Designing a minibinder against an Ancylostoma SCP domain-containing protein

Target sequence: MHFSSEHCSNQTEMNTDPAREIFVNLHNSYRATVAKGGLQMTNGKKSRACPRMKQLLISSYSCALEAEAYATAKQCLTTDPDVENENWFIATAANKKEAATKAMEAWYNEITTSYMVQATGSQNLLLPSLKIRHFARIVWDLNTQVGCAVHKCGNKFHAVCRYGKGVGVYGSPIYFMGPRACNQCLDKCVDGALCPP

Starting binder sequence: QLDFADANLTPAERREHRRQLRRLLRRELRELEASAGGEDPELAAGGYGPTNQLRRLLKDTGDYPDEDLVAVLAYFRREQRARQ

Computed backbone of the complex, before any changes:
Amino acid sequence: MHFSSEHCSNQTEMNTDPAREIFVNLHNSYRATVAKGGLQMTNGKKSRACPRMKQLLISSYSCALEAEAYATAKQCLTTDPDVENENWFIATAANKKEAATKAMEAWYNEITTSYMVQATGSQNLLLPSLKIRHFARIVWDLNTQVGCAVHKCGNKFHAVCRYGKGVGVYGSPIYFMGPRACNQCLDKCVDGALCPP
Amino acid sequence: QLDFADANLTPAERREHRRQLRRLLRRELRELEASAGGEDPELAAGGYGPTNQLRRLLKDTGDYPDEDLVAVLAYFRREQRARQ
């Protein structure tokens, strides 16, 4: 499944290097992994499943969110602006596809040095002390929109993704927990993990 | 003023500041409940409206670090100003 070279008409840098497919595929891969549950966390617990983790469709990829991501990437900032619906990363990479991969890994791997509060009766809340906000933006269960940009800033790449409304909110569940992946989309389950939007 | 970065707070002072934080969060919840008709219906249907989010926080708050409560209070105050 591929983006055309003119998918977002005003974003020529992304049109000439198909990093969009890397971003969409890795988001779905990470979302599927999280939806299945069972991630080992630093508090000695395994993560719980998500019964309704939405699939991000290529047809729903947002050129508007990509344009916002480009606006951030073009600033060539030296520190994470921590915009509420945005993931930001500086990558040392050979090309934009490698930069996209490294950004996704960096954001997702926040969970490998942290945990989610998921004991019985808890609400799986995103809290500042967990230091997993970039991870949380990737795995927000209701999100169906993403748009990303990679811009070369000197000898490094700035990778930025923007997400749909409601993503990355402190005090909100990182995702809703349930008994198993796809429990709320049984016959429509994709790859044993994701619910179509 | 609540400055939870101050390393010199006594345990009693920390408990009182934490009680104030919870009181302020409950006030924000009451204001959200009074204006709940303005929430995005798609988010609310999915359980992610700010009223439900704050209810969940207050239900779970017993052991959250003060840093988290301060950040969440600041977030909801910004949200309330944005809706007005």
């Amino acid at each position: 499944m591929h983006f055309s070279s003119e998918h977002c008409s005003n974003q020529t840098e992304m049109n000439t290097d198909p990093a969009r497919e890397i971003f969409v595929n890795l988001h779905n891969s990470y979302r599927a992994t999280v939806a299945k549950g069972g991630l080992q966390m630093t508090n000695g617990k395994k993560s719980r499943a998500c019964p309704r983790m939405k699939q991000l469709l290529i047809s729903s990829y947002s050129c508007a969110l990509e344009a916002e991501a480009y606006a951030t990437a073009k600033q060539c900032l030296t520190t994470d602006p921590d915009v509420e619906n945005e993931n930001w990363f500086i990558a040392t990479a050979a090309n934009k596809k490698e930069a996209a991969t490294k950004a996704m890994e960096a954001w997702y791997n926040e969970i490998t040095t942290s945990y989610m509060v998921q004991a019985t009766g808890s609400q799986n809340l995103l809290l500042p002390s967990l230091k997993i906000r970039h991870f949380a933006r990737i795995v927000w269960d209701l999100n169906t929109q993403v748009g990303c940009a990679v811009h070369k800033c000197g000898n490094k790449f700035h990778a930025v993704c923007r997400y749909g409304k409601g993503v990355g909110v402190y005090g909100s569940p990182i995702y809703f927990m349930g008994p198993r992946a796809c429990n709320q989309c049984l016959d429509k389950c994709v790859d044993g993990a994701l619910c179509p939007p | 003023q609540l400055d939870f970065a101050d390393a010199n707070l006594t345990p009693a002072e920390r408990r009182e500041h934490r009680r104030q934080l919870r009181r302020l969060l409950r006030r924000e919840l009451r204001e959200l409940e009074a204006s709940a008709g303005g929430e995005d219906p798609e988010l609310a249907a999915g359980g992610y409206g700010p009223t439900n989010q704050l209810r969940r926080l207050l239900k779970d708050t017993g052991d959250y670090p003060d840093e988290d409560l301060v950040a969440v209070l600041a977030y909801f105050r910004r949200e309330q100003r944005a809706r007005q």

Every structure and every effect on binding described here comes from computation, not experiment.

1. Problem: Binder Glu67, in helix 4, rests against the target's Ser129. What follows from changing glutamate 67 to glutamine? Solution: The modelled interaction holds level, and the starting design remains the template, the best so far. Gln67 leans on target Pro128 instead, so the charge seems dispensable.

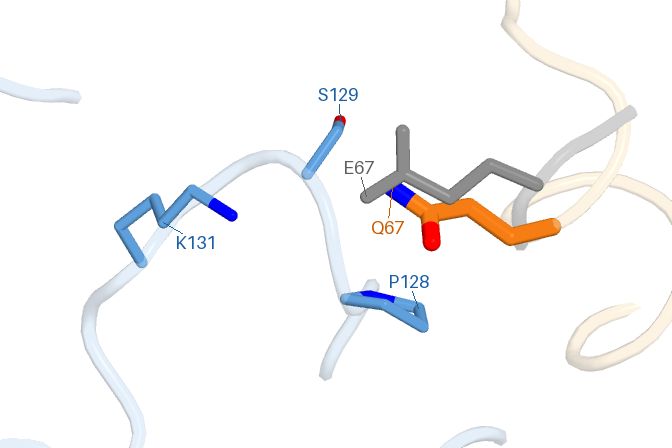
Glutamate 67 to glutamine near target Pro128, Ser129 and Lys131, with the old side chain gray, the new one orange and target residues blue. These views use one predicted model apiece and draw its polar contacts as dashes; only those that persist from model to model count as bonds in the text.

2. Problem: Neighbouring Asp68 lies against target Leu127 and Pro128 and hydrogen-bonds to Ser129, including its backbone. How does aspartate 68 to methionine fare? Solution: It comes out far behind in the prediction and is dropped. No reliable binding arrangement emerges, probably because methionine cannot replace those hydrogen bonds.

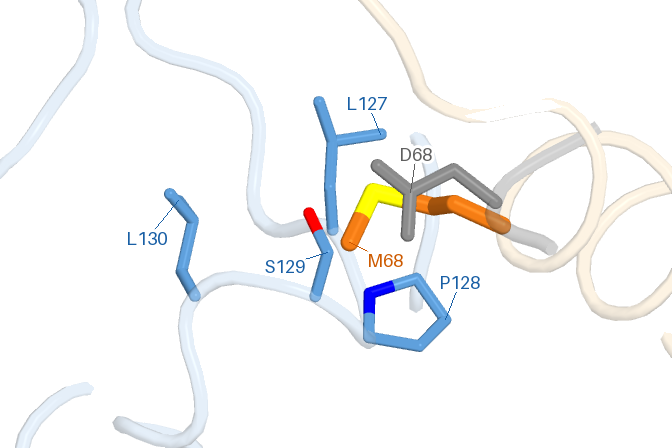
Aspartate 68 to methionine, overlaid on the earlier pose beside target Leu127, Pro128 and Ser129.

3. Problem: What about aspartate 68 to glutamate, at the same contact with target Ser129? Solution: The modelled interaction gets weaker, so Asp68 stays. The binder's placement is again uncertain. Since the charge is preserved, side-chain length likely matters here.

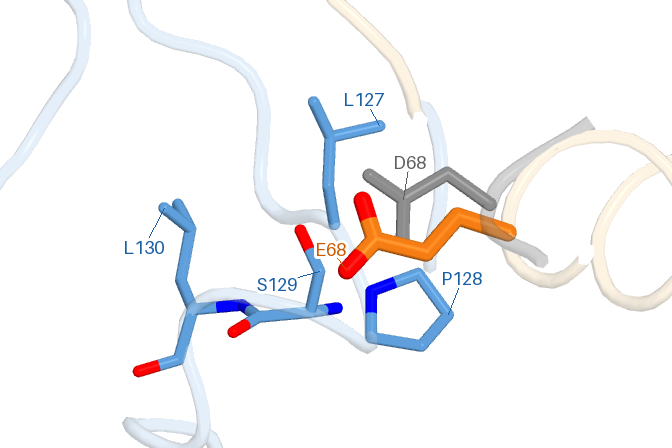
Aspartate 68 to glutamate, overlaid on the earlier pose beside target Leu127, Pro128 and Ser129.

4. Problem: Gln53, in binder helix 3, touches and hydrogen-bonds to target Ser172. What does glutamine 53 to isoleucine do? Solution: This variant comes out ahead in the prediction and becomes the template. Ile53 only grazes target Gly171 and Ser172, so its contacts do not readily explain the gain.

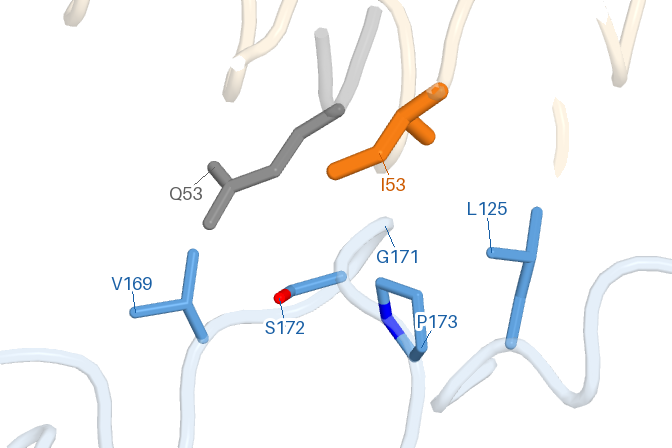
Glutamine 53 to isoleucine near target Leu125, Gly171, Ser172 and Pro173.

5. Problem: Binder Leu43, in helix 2, meets target Trp140; in helix 4, Tyr75 meets target Val169 and Arg78 has no lasting partner. What follows from leucine 43 to phenylalanine, tyrosine 75 to phenylalanine and arginine 78 to histidine together? Solution: The modelled interaction weakens, and the template stands. Phe75 adds target Gly171 and Ser172, but Phe43 and His78 hold nothing steadily. The binder shifts, losing links to target Trp140, Arg52 and Lys165. No single substitution can be blamed.

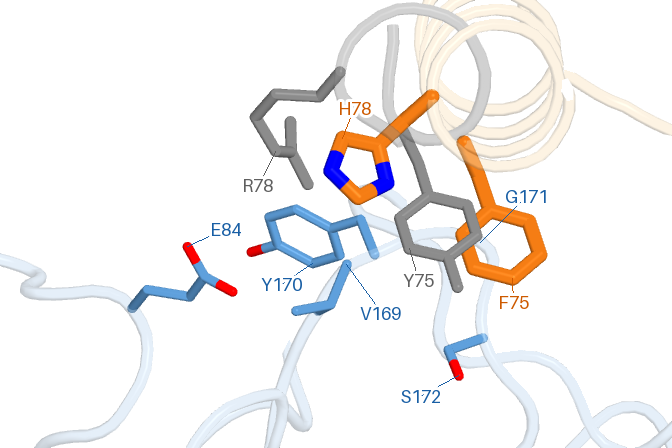
Tyrosine 75 to phenylalanine and arginine 78 to histidine, with target Glu84, Val169, Gly171 and Ser172.

6. Problem: Binder Ile53 brushes target Gly171 and Ser172. How does isoleucine 53 to lysine compare? Solution: It falls behind in the prediction, so Ile53 stays. Lys53 lies along target Gly121 to Gln123, and the shifted binder gives up contacts with target Lys165, Trp140 and Arg52. This spot may prefer a compact, nonpolar side chain.

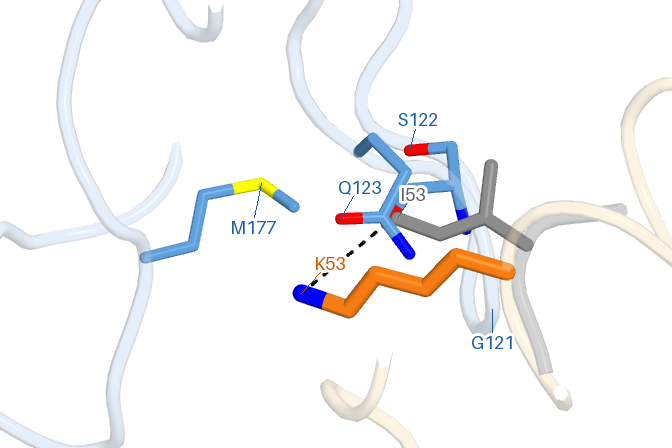
Isoleucine 53 to lysine near target Gly121, Ser122 and Gln123, with the old binder overlaid on the new pose.

7. Problem: Arg56, in binder helix 3, touches and hydrogen-bonds to target Gln123. What happens with arginine 56 to histidine? Solution: The modelled interaction is about unchanged, as is the choice of template. His56 bonds to the backbone of target Gly121. The binder moves, trading contacts with target Lys165, Trp140 and Arg52 for others with Met177 and Leu125, which may balance out.

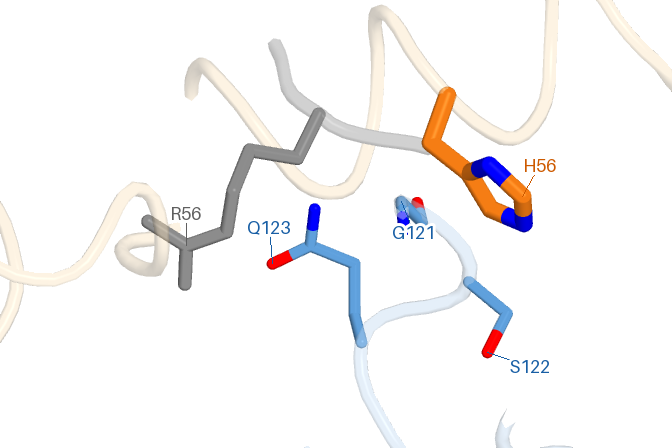
Arginine 56 to histidine beside target Gly121, Ser122 and Gln123.

8. Problem: Binder Gly46, in helix 2, makes a backbone hydrogen bond to target Arg52. Loop residue Tyr48 contacts target Trp140, Asp141, Leu142 and Pro173, while Arg56 holds target Gln123. What comes of glycine 46 to alanine, tyrosine 48 to glutamine and arginine 56 to asparagine? Solution: The modelled interaction gets stronger, and all three enter the template. The binder shifts from target Trp140 and Lys165, settling Leu43, Ala46 and Gln48 against target Phe176. Gln48 also bonds to the target's Met177 backbone, Asn56 bonds to its Ser122, and Ile53 reaches its Leu125. Covering the Phe176 ring plausibly helps, though the credit belongs to the group.

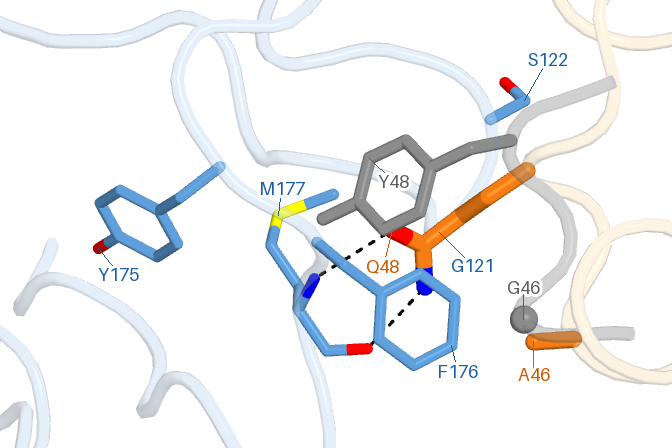
Tyrosine 48 to glutamine and glycine 46 to alanine near target Phe176 and Met177, with the old binder overlaid on the new pose.

9. Problem: Gly47, in a binder loop, lightly touches target Gly121 and Ser122. What is the effect of glycine 47 to tyrosine? Solution: The modelled interaction gets much weaker, and Gly47 is kept. Tyr47 finds no stable partner, and binder residues 43, 46 and 48 all leave target Phe176. The loop probably needs glycine's small size or backbone freedom.

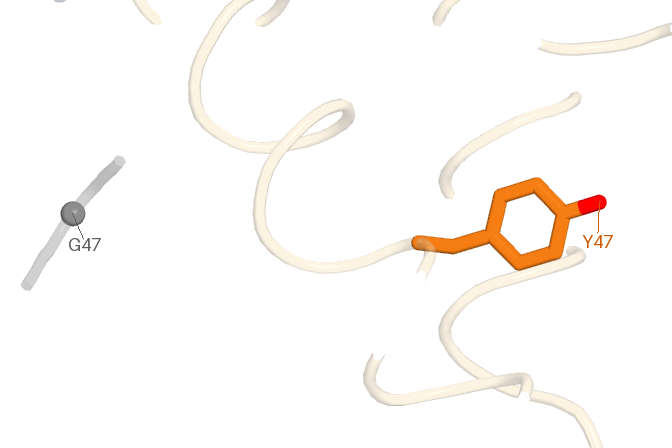
Glycine 47 to tyrosine, with the old binder overlaid on the new pose and no target residue near enough to draw.

10. Problem: Binder Ile53 sits on target Leu125, Asp68 bonds to target Ser129, and Arg78 now forms a salt bridge with target Glu84. How do isoleucine 53 to proline, aspartate 68 to asparagine and arginine 78 to proline fare together? Solution: They land far behind in the prediction and are discarded. The binder docks differently, with Pro53 on target Gly171 and the salt bridge gone, although Asn68 keeps the Ser129 bonds. Prolines may distort helices 3 and 4, but no substitution is isolated.

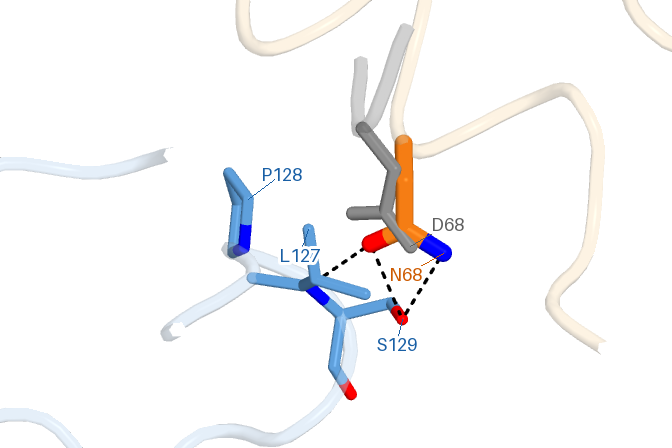
Aspartate 68 to asparagine beside target Leu127, Pro128 and Ser129.

11. Problem: Binder Leu43 and Gln48 lie on target Phe176, Gln48 bonds to target Met177, and Asn56 to target Ser122. What follows from leucine 43 to aspartate, glutamine 48 to tyrosine and asparagine 56 to lysine? Solution: The modelled interaction weakens sharply, so the template is retained. Tyr48 preserves the Phe176 contact and Met177 bond, but Asp43 has no steady partner and Lys56 merely skims target Gly121 and Gln123. Lost grip at binder positions 43 and 56 may contribute, though the effects cannot be separated.

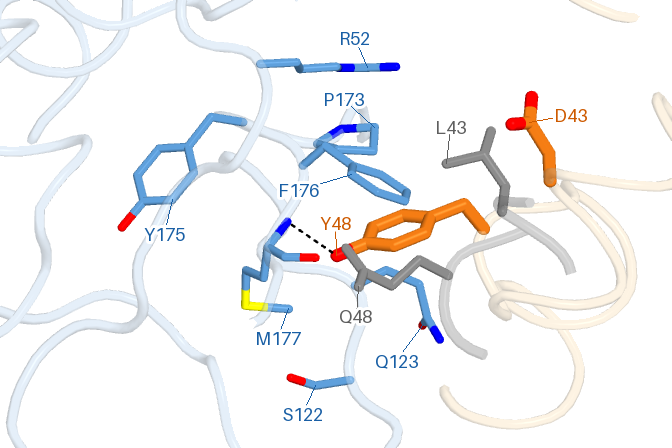
Glutamine 48 to tyrosine and leucine 43 to aspartate near target Arg52, Pro173, Phe176 and Met177.

12. Problem: Ala74, in binder helix 4, has no regular target contact. What does alanine 74 to asparagine do? Solution: The prediction is roughly a tie, and the substitution is not adopted. Asn74 also stays clear of the target, which likely explains the tolerance.

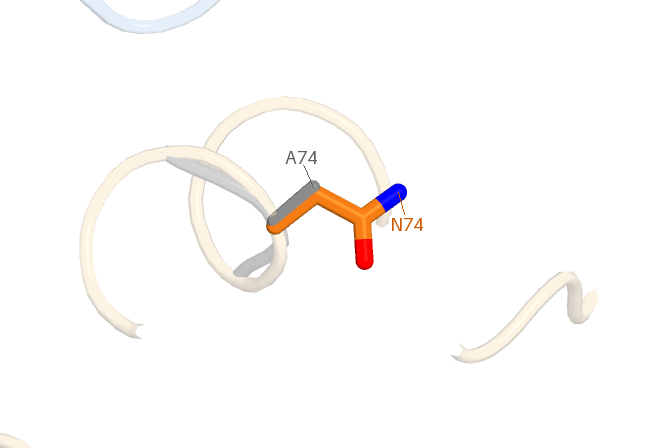
Alanine 74 to asparagine, with no target residue near enough to draw.

13. Problem: Binder Asn56 hydrogen-bonds to target Ser122. How does asparagine 56 to valine compare? Solution: The modelled interaction hardly moves, and the template keeps Asn56. Val56 just brushes target Gly121 and Gln123, suggesting that the hydrogen bond adds little.

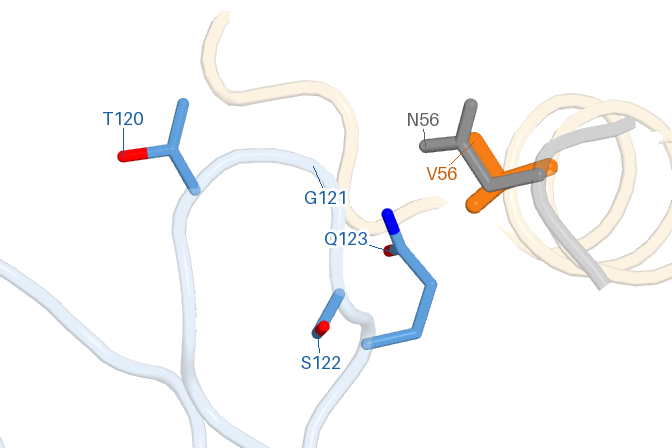
Asparagine 56 to valine beside target Gly121, Ser122 and Gln123.

14. Problem: Binder Leu43 rests on target Phe176. What comes of leucine 43 to glutamate? Solution: The variant pulls ahead in the prediction and takes over as template. Glu43 keeps the Phe176 contact and adds a salt bridge with target Arg52. Its carbon chain probably covers the ring while its acidic tip reaches the arginine, something the shorter aspartate does not achieve in trial 11.

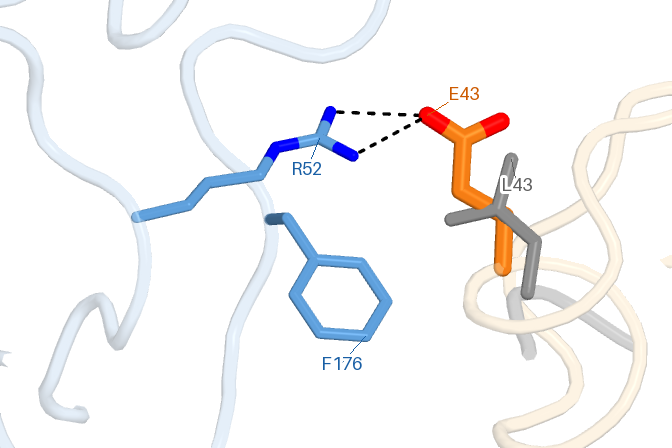
Leucine 43 to glutamate with target Arg52 and Phe176.

15. Problem: Ala7, in a binder loop, makes no lasting target contact. What happens with alanine 7 to proline? Solution: The modelled interaction stays much the same, and Ala7 remains. Pro7 is likewise off the interface, probably why it matters little.

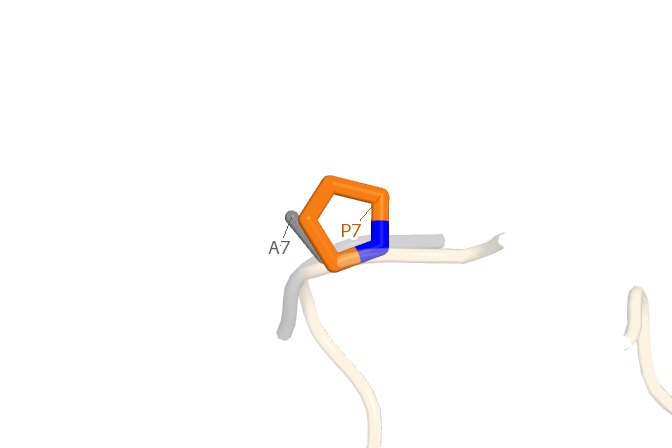
Alanine 7 to proline, with no target residue near enough to draw.

The best design comes from trial 14 and finishes far ahead of the start in the prediction, with a confidently modelled interface. It carries Glu43, Ala46, Gln48, Ile53 and Asn56.

Final binder sequence: QLDFADANLTPAERREHRRQLRRLLRRELRELEASAGGEDPEEAAAGQGPTNILRNLLKDTGDYPDEDLVAVLAYFRREQRARQ

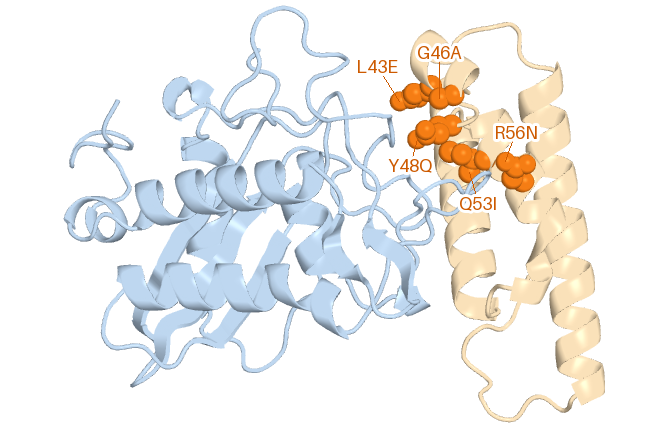
The final complex, with the target pale blue, the binder pale orange and side chains that differ from the start as orange spheres.

Against this target, the predictions favor covering Phe176 with binder Glu43, Ala46 and Gln48. Position 43 does best with an acid long enough to reach target Arg52, Gln48 bonds to the target's Met177 backbone, and position 47 should stay glycine. Position 53 suits nonpolar isoleucine, which ends up against target Gln123, Leu125 and Pro173.

In helix 4, they favor the short Asp68 bonded to target Ser129. Binder Tyr64 and Ala71 lie on target Leu127 and Pro128, Tyr75 on Val169, and Arg78 pairs with Glu84, though none of these four is varied alone. Binder positions 7, 56, 67 and 74 tolerate the single substitutions tried. The models argue against bulk at 47, lysine at 53, longer side chains at 68 and, less certainly, prolines within the contacting helices.